# An antibody Fv against a PadR-family transcription regulator

A tryptophan on a β-strand, with arginines close by and a helical surface alongside, marked this site on a PadR N-terminal domain-containing transcription regulator from Ferroacidibacillus organovorans. All structures and outcomes were computed: a predicted model of the interface, not an assay, decided each comparison.

Target sequence: MQIDFGGLIILEGQMVKGFIDGILLSILSERESYGYDMMKTVQERTDRQLEIKEGTLYPALRRLEAEGFIVGKWATHEQGARRRYYHITQNGKNELQRMKASWSKNYRIINTFLKEDYSL

Starting Fv: VH: EVQLVESGPSLVKPSQTLSLTCSVTGDSITDKVWNWIRKFPGNKLEFMGYIDSDGSTYYKPSLKSRISITRDTSKNQYFLQLNSVTAEDTATYYCARIFYENGSPENAFDYWGQGTSVTVSS VL: DIQMTQTTSSLSASLGDGITISCRASQDIENELNWYQQKPDGTVKLLIYYASRLYSGVPSRFSGSGSGTDYSLTISNLEQEDIATYFCQQSDKLPYTFGGGTKLEIK

A model of the two together, with the target as the first chain:
Amino acid sequence: MQIDFGGLIILEGQMVKGFIDGILLSILSERESYGYDMMKTVQERTDRQLEIKEGTLYPALRRLEAEGFIVGKWATHEQGARRRYYHITQNGKNELQRMKASWSKNYRIINTFLKEDYSL
Amino acid sequence: EVQLVESGPSLVKPSQTLSLTCSVTGDSITDKVWNWIRKFPGNKLEFMGYIDSDGSTYYKPSLKSRISITRDTSKNQYFLQLNSVTAEDTATYYCARIFYENGSPENAFDYWGQGTSVTVSS
Amino acid sequence: DIQMTQTTSSLSASLGDGITISCRASQDIENELNWYQQKPDGTVKLLIYYASRLYSGVPSRFSGSGSGTDYSLTISNLEQEDIATYFCQQSDKLPYTFGGGTKLEIK
Repeated sequence: MQIDFGGLIILEGQMVKGFIDGILLSILSERESYGYDMMKTVQERTDRQLEIKEGTLYPALRRLEAEGFIVGKWATHEQGARRRYYHITQNGKNELQRMKASWSKNYRIINTFLKEDYSL
Repeated sequence: EVQLVESGPSLVKPSQTLSLTCSVTGDSITDKVWNWIRKFPGNKLEFMGYIDSDGSTYYKPSLKSRISITRDTSKNQYFLQLNSVTAEDTATYYCARIFYENGSPENAFDYWGQGTSVTVSS
Repeated sequence: DIQMTQTTSSLSASLGDGITISCRASQDIENELNWYQQKPDGTVKLLIYYASRLYSGVPSRFSGSGSGTDYSLTISNLEQEDIATYFCQQSDKLPYTFGGGTKLEIK
């Protein structure tokens, strides 16, 4: 059973699901990257507490590209597996800032209620 | 070995909801991306939508107002609901898995079910 | 939506022949083109992905080529088991779309 509190999914795995797009945009705001590198980056920065699977990662990248937040380009290498490198766009940077602001607001709102419960 | 099996009614009346089940063995539906595809009389294939590893969905825009894809991870099954069906929804319905090659966003359907024939008729 | 066209709906050939099936996209799909075989019993198998990569377990007499908007599947040394309908499919943009299919018959 899942409970939706104002657009925030409180179940552990479901809460992270709502923020995958922001995590990917944050990585790409720092540098261009490709799918496997982004999966490794998430694992390393979270001390392996978060794993983004291929079946989550690539649909999210496709969605972000379709909305114009990132642009993908194929590497021109002829010797190995081709890789699609992604670059954040200005629209993507704007969306990332909106997501950060929204997170900060939602965090403050939730703490108004949950923090008081923990004080008891 | 990975297997996908479609099940559901073979006959549905116009204006009703078509409900199909895909039962998956040999893989977890919390990995990869799981799809519904249909083949109309005359051999035209149409991609309908998918459910991804996190349970997020994509629907073909022309179907978006009538389609729902959901899952039951405890039974390793995912489902298609198509509302307000007409004779134009008569087709063979397939479930299919997308695979990804490491480092590449390429999407190919590597495993398909055998298909289930659905007729929409009075 | 990206339109995928297989202009030849049906081909007839002899055992041991080579054939080529064409597929055209309405726009550049950056080699995100897959080929499927559907046998008469309804079984569907992936043959080729990313225009030219052979899927695991597929005989090497199958090959794919092309770029941009124009793609081909080549089957050499035709065998009886190759009686099937062949579909191309683009995976460059959602919604994914399929060609109309090419039915291969062996005389």

Numbering is sequential along each chain. Binder residues are marked VH or VL, and all others belong to the target. Each trial was compared with the parent sequence, the best design up to that point.

Trial 1. Glutamate was put in place of VH Asn107, a CDR-H3 residue that only grazed Arg62. The variant was predicted to outperform the parent sequence. The glutamate lay against Arg62 and formed a salt bridge, so charge pairing probably explained the gain. The mutation was carried forward.

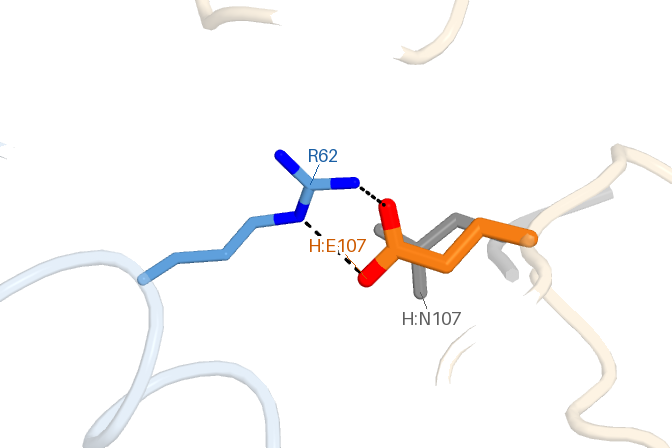
Glutamate in place of VH Asn107 beside Arg62, with the old side chain gray, the new one orange and the target blue. Throughout, dashed lines are the polar contacts of just the one model drawn; the text goes by what most predictions agree on, which may be fewer bonds.

Trial 2. Phenylalanine went in place of VH Ser56, which sat in CDR-H2 just within reach of Lys17. In the model, this variant bound much like the parent sequence. The ring rested on Gly13, Val16, Lys17 and Ile20, while VH Asp54 lost its packing against Lys17. The extra nonpolar contact brought no evident benefit, and the serine stayed.

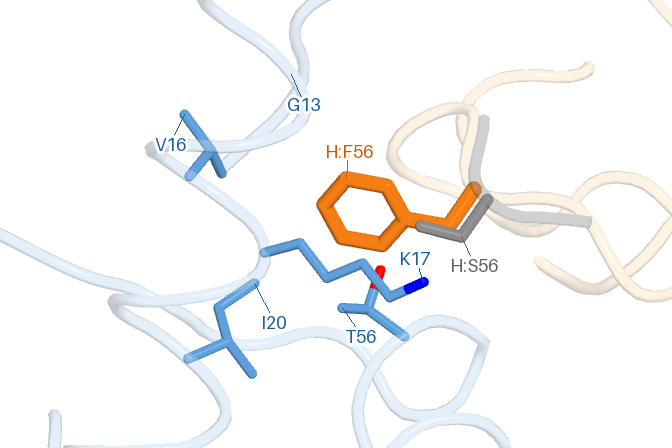
Phenylalanine in place of VH Ser56, with Gly13, Val16, Lys17 and Ile20.

Trial 3. Glycine in place of VH Asp54 was combined with glutamate in place of VH Pro105. The aspartate had touched Lys17 and Thr56, and the CDR-H3 proline had lain against Tyr58, Trp74 and Arg84. The pair was expected to leave binding about as it was. The glycine made a backbone hydrogen bond to Thr56, and the glutamate kept the proline's partners and added a hydrogen bond to Tyr86. Losing the Lys17 contacts may have offset that addition. Neither mutation was kept at this stage.

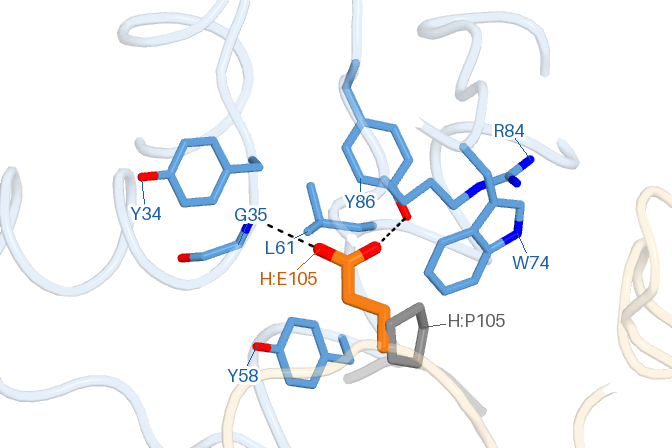
Glutamate in place of VH Pro105, with Tyr58, Trp74, Arg84 and Tyr86.

Trial 4. This variant had serine in place of VH Asp31, glutamate in place of VH Pro105 and isoleucine in place of VH Glu106. The aspartate had paired with Lys53, the proline had touched Tyr58, Trp74 and Arg84, and VH Glu106 had met Trp74 and paired with Arg82. Tighter binding was computed. The serine made no lasting contact, VH Glu105 added hydrogen bonds to the backbone of Gly35 and Arg84, and the isoleucine lay on Trp74. VH Asp52 also gained a salt bridge to Arg63. These contacts apparently outweighed two lost salt bridges, though no single mutation could be credited. All three were carried forward.

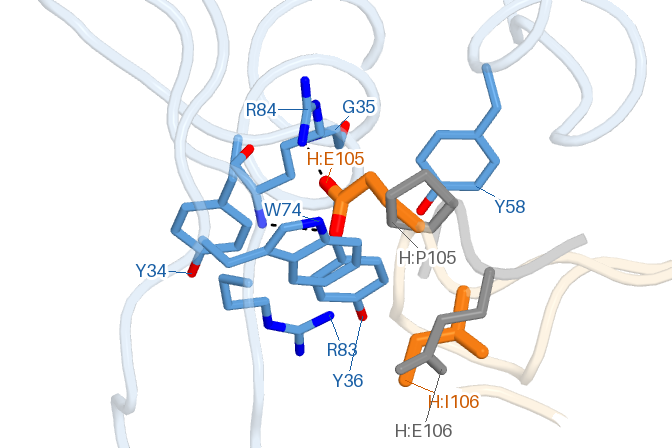
Glutamate and isoleucine in place of VH Pro105 and VH Glu106, with Gly35, Tyr58, Trp74 and Arg84.

Trial 5. The mutations were isoleucine in place of VH Thr30, phenylalanine in place of VH Tyr100 and arginine in place of VL Glu32. The threonine's backbone had bonded to Lys53, and the tyrosine had touched Glu54, Tyr58 and Pro59. The CDR-L1 glutamate had bridged Arg62 and Arg84 and hydrogen-bonded to Trp74. The variant was predicted to underperform the parent sequence and was dropped. The isoleucine had no stable partner, the phenylalanine lost Glu54, and the new arginine sat close to both target arginines. Charge repulsion was the likeliest cause, although it was not tested alone.

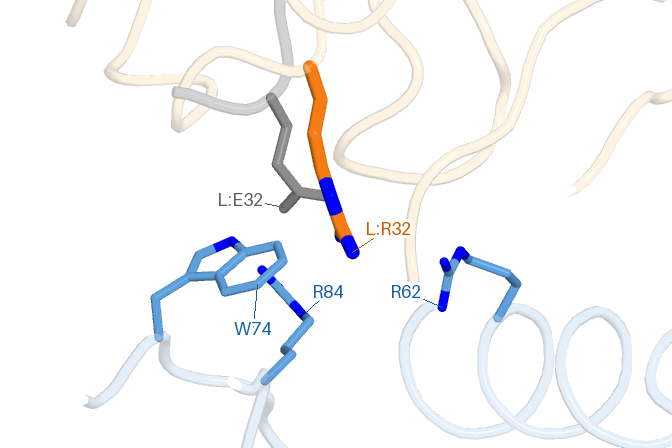
Arginine in place of VL Glu32, with Arg62, Trp74 and Arg84.

Trial 6. Glycine in place of VH Asp54 was joined by histidine in place of VL Leu94. The aspartate had contacted Thr56, and the CDR-L3 leucine had touched Arg62, Arg63 and Ala66. This variant bound more tightly in the model. The glycine kept the backbone bond to Thr56, the histidine lay against Arg62 alone, and VH Glu105 gained a hydrogen bond to Tyr86. Other hydrogen bonds were lost, so the contacts did not clearly explain the gain. Both mutations were carried forward.

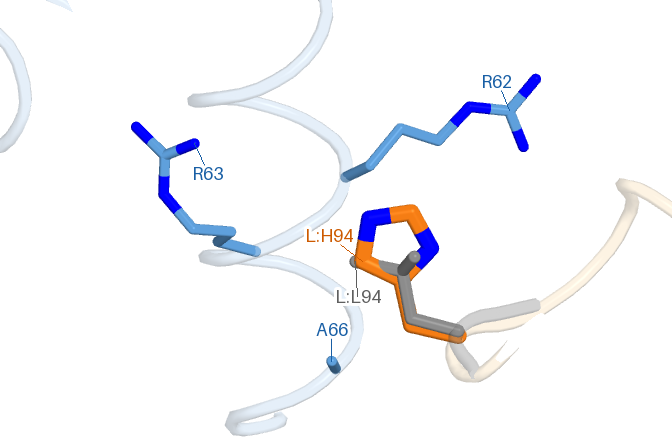
Histidine in place of VL Leu94, with Arg62, Arg63 and Ala66.

Trial 7. Alanine in place of VH Tyr58 came with isoleucine in place of VH Gly103. The CDR-H2 tyrosine had rested on Arg63, and the CDR-H3 glycine's backbone had bonded to Arg83. The pair was expected to weaken binding greatly and was dropped. The alanine held no contact, the isoleucine only brushed Tyr36 and Arg83, and VH Tyr50 lost its hydrogen bond to Arg63. Less support for Arg63, or a branched residue where the loop needed glycine's flexibility, could have been responsible.

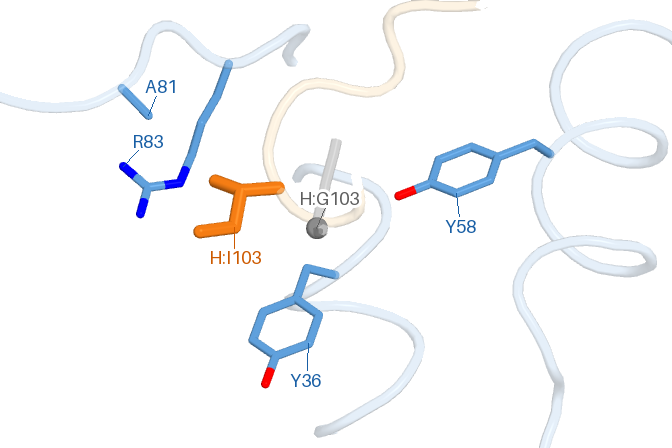
Isoleucine in place of VH Gly103, with Tyr36 and Arg83.

Trial 8. This trial put lysine in place of VH Tyr50, leucine in place of VH Thr57 and glycine in place of VL Arg53. The tyrosine had covered Pro59 and hydrogen-bonded to Arg63, while the other two had only skimmed Arg63 and Arg82, respectively. Far weaker binding was computed, and the variant was dropped. The model could not place it reliably, leaving its contacts unknown. Trading an aromatic ring for a positive charge near Arg63 was a plausible but unproven cause.

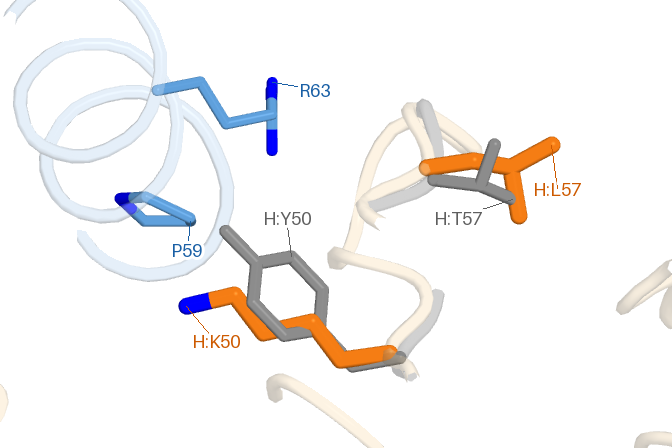
Lysine and leucine in place of VH Tyr50 and VH Thr57, laid onto the earlier design's pose, with Pro59 and Arg63.

Trial 9. Asparagine was put in place of VL His94, which had lain against Arg62. The variant was predicted to fall short of the parent sequence, so the histidine stayed. The asparagine hardly reached Arg62, and VH Tyr50, VH Asp52 and VH Tyr58 all lost their hold on Arg63. The larger histidine ring may have helped seat this part of the interface.

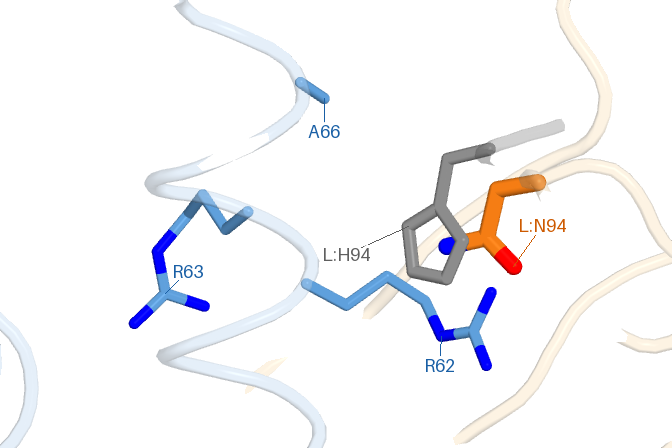
Asparagine in place of VL His94, with Arg62, Arg63 and Ala66.

Trial 10. Histidine went in place of VL Tyr50, a CDR-L2 residue that touched Trp74 and Arg82 and hydrogen-bonded to the latter. Modelled binding was much like that of the parent sequence, which was retained. The histidine kept only the Trp74 contact, suggesting that the bond to Arg82 was dispensable.

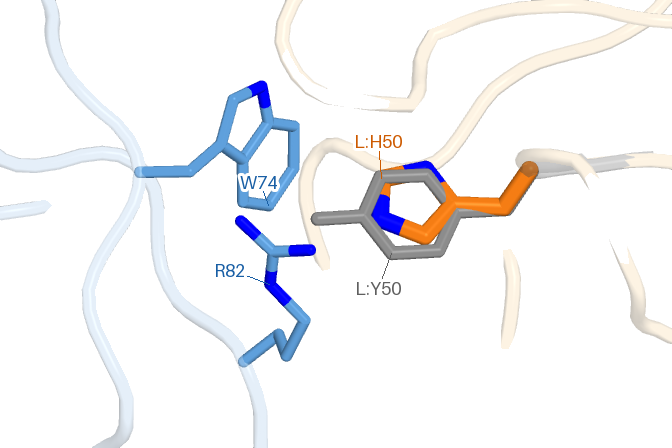
Histidine in place of VL Tyr50, with Trp74 and Arg82.

Trial 11. Leucine was put in place of VH Asp52, which lay on Pro59 and formed a salt bridge with Arg63. The mutation was expected to weaken binding sharply and was dropped. No dependable model of the complex emerged. Leucine could not pair with the arginine, and its extra bulk may also have crowded Pro59.

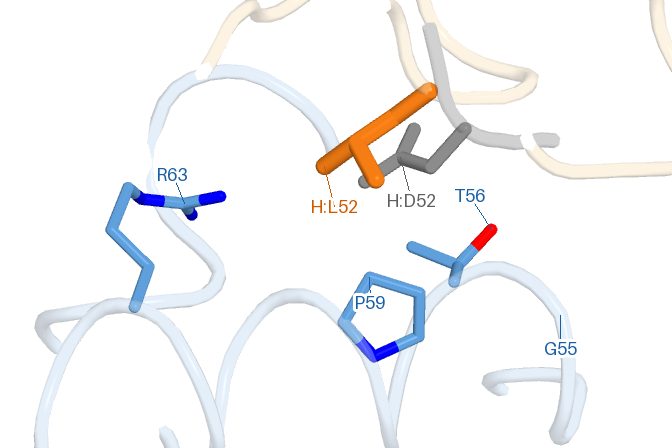
Leucine in place of VH Asp52, with Gly55, Thr56, Pro59 and Arg63.

Trial 12. Serine in place of VH Lys32 accompanied aspartate in place of VH Glu105. The lysine had only grazed Gly55, while the glutamate had touched Tyr58 and Trp74 and hydrogen-bonded to Tyr86. Computed binding was essentially unaltered, and neither mutation was kept. The serine made no lasting contact. The aspartate preserved the glutamate's contacts, touched Arg84 and bonded to Arg62 through its backbone, so either acid seemed to fit.

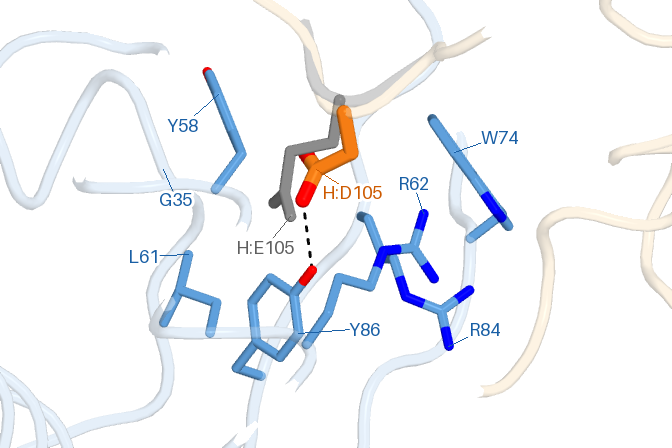
Aspartate in place of VH Glu105, with Tyr58, Arg62, Trp74, Arg84 and Tyr86.

Trial 13. Glutamine in place of VL Glu30 was paired with histidine in place of VL Lys93. The glutamate had formed a salt bridge with Lys73 and touched Trp74, and the lysine had paired with Glu65 while sitting near Arg84. The variant was predicted to roughly match the parent sequence and was not kept. The glutamine hydrogen-bonded to the backbone of Gly72 and Trp74, and the histidine found no regular partner. An added hydrogen bond and relief of repulsion near Arg84 may have balanced the lost salt bridges.

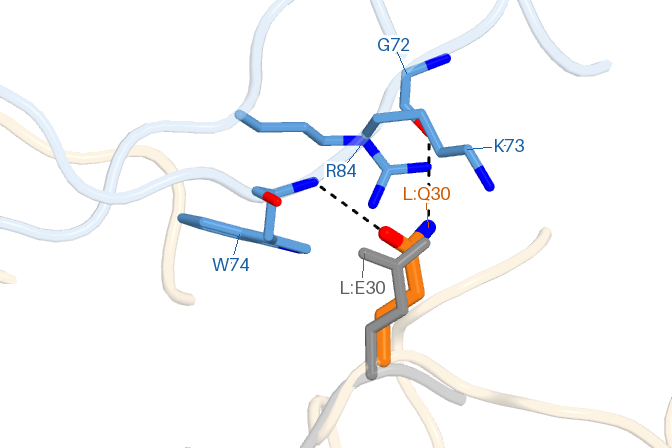
Glutamine in place of VL Glu30, with Gly72, Lys73, Trp74 and Arg84.

Trial 14. Glutamate went in place of VH Gly54, whose backbone bonded to Thr56, and asparagine in place of VH Ser104, which lightly touched Tyr58, Arg82 and Arg83. This variant was predicted to bind far more loosely and was dropped. Its position on the target was too uncertain to read contacts from. Either larger side chain may have fitted poorly, though aspartate had earlier been accommodated at VH 54.

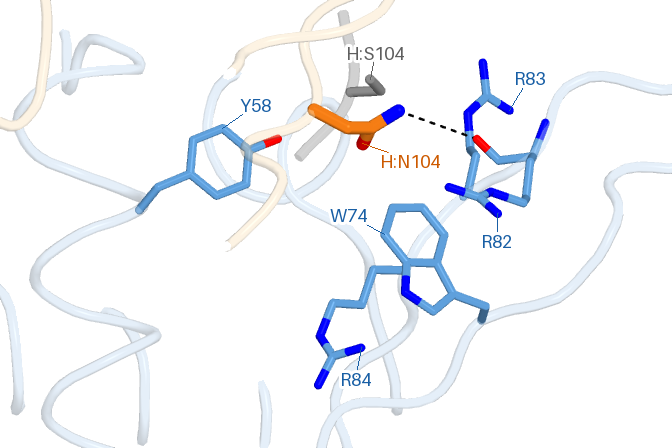
Asparagine in place of VH Ser104, with Tyr58, Arg82, Arg83 and Arg84.

The best design was that of trial 6, with a confidently modelled interface and far better predicted binding than the start. It carried VH Ser31, VH Gly54, VH Glu105, VH Ile106, VH Glu107 and VL His94.

Final Fv: VH: EVQLVESGPSLVKPSQTLSLTCSVTGDSITSKVWNWIRKFPGNKLEFMGYIDSGGSTYYKPSLKSRISITRDTSKNQYFLQLNSVTAEDTATYYCARIFYENGSEIEAFDYWGQGTSVTVSS VL: DIQMTQTTSSLSASLGDGITISCRASQDIENELNWYQQKPDGTVKLLIYYASRLYSGVPSRFSGSGSGTDYSLTISNLEQEDIATYFCQQSDKHPYTFGGGTKLEIK

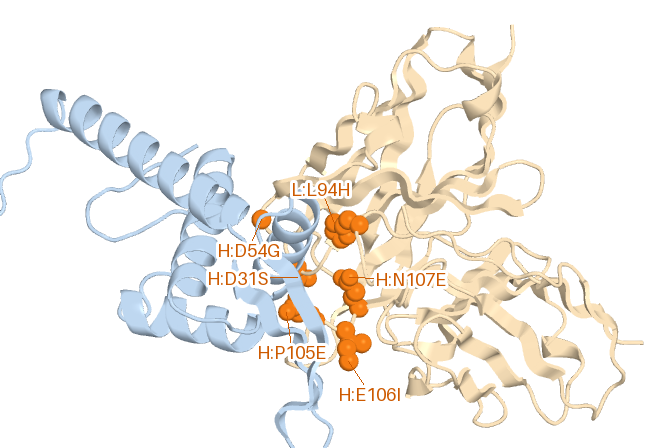
The final complex, with the target pale blue, the binder pale orange and side chains that differ from the start as orange spheres.

The predictions favored acids facing the target's central arginines: VH Glu107 at Arg62, VH Asp52 at Arg63, and VL Glu32 between Arg62 and Arg84. Near Trp74, the preferred design had an acid at VH 105 reaching Tyr86, isoleucine at VH 106 and a ring at VL 50. Tyrosines at VH 50, VH 58 and VH 100 covered the helical surface around Tyr58, Pro59 and Arg63, and histidine was favored over asparagine at VL 94. Added bulk at VH 56 brought no predicted gain. The clearest thing to avoid was leucine at VH 52. On less certain evidence from combined mutations, the predictions also argued against positive charge at VL 32 or VH 50, losing the ring at VH 58, glutamate at VH 54, and larger residues at VH 103 or VH 104.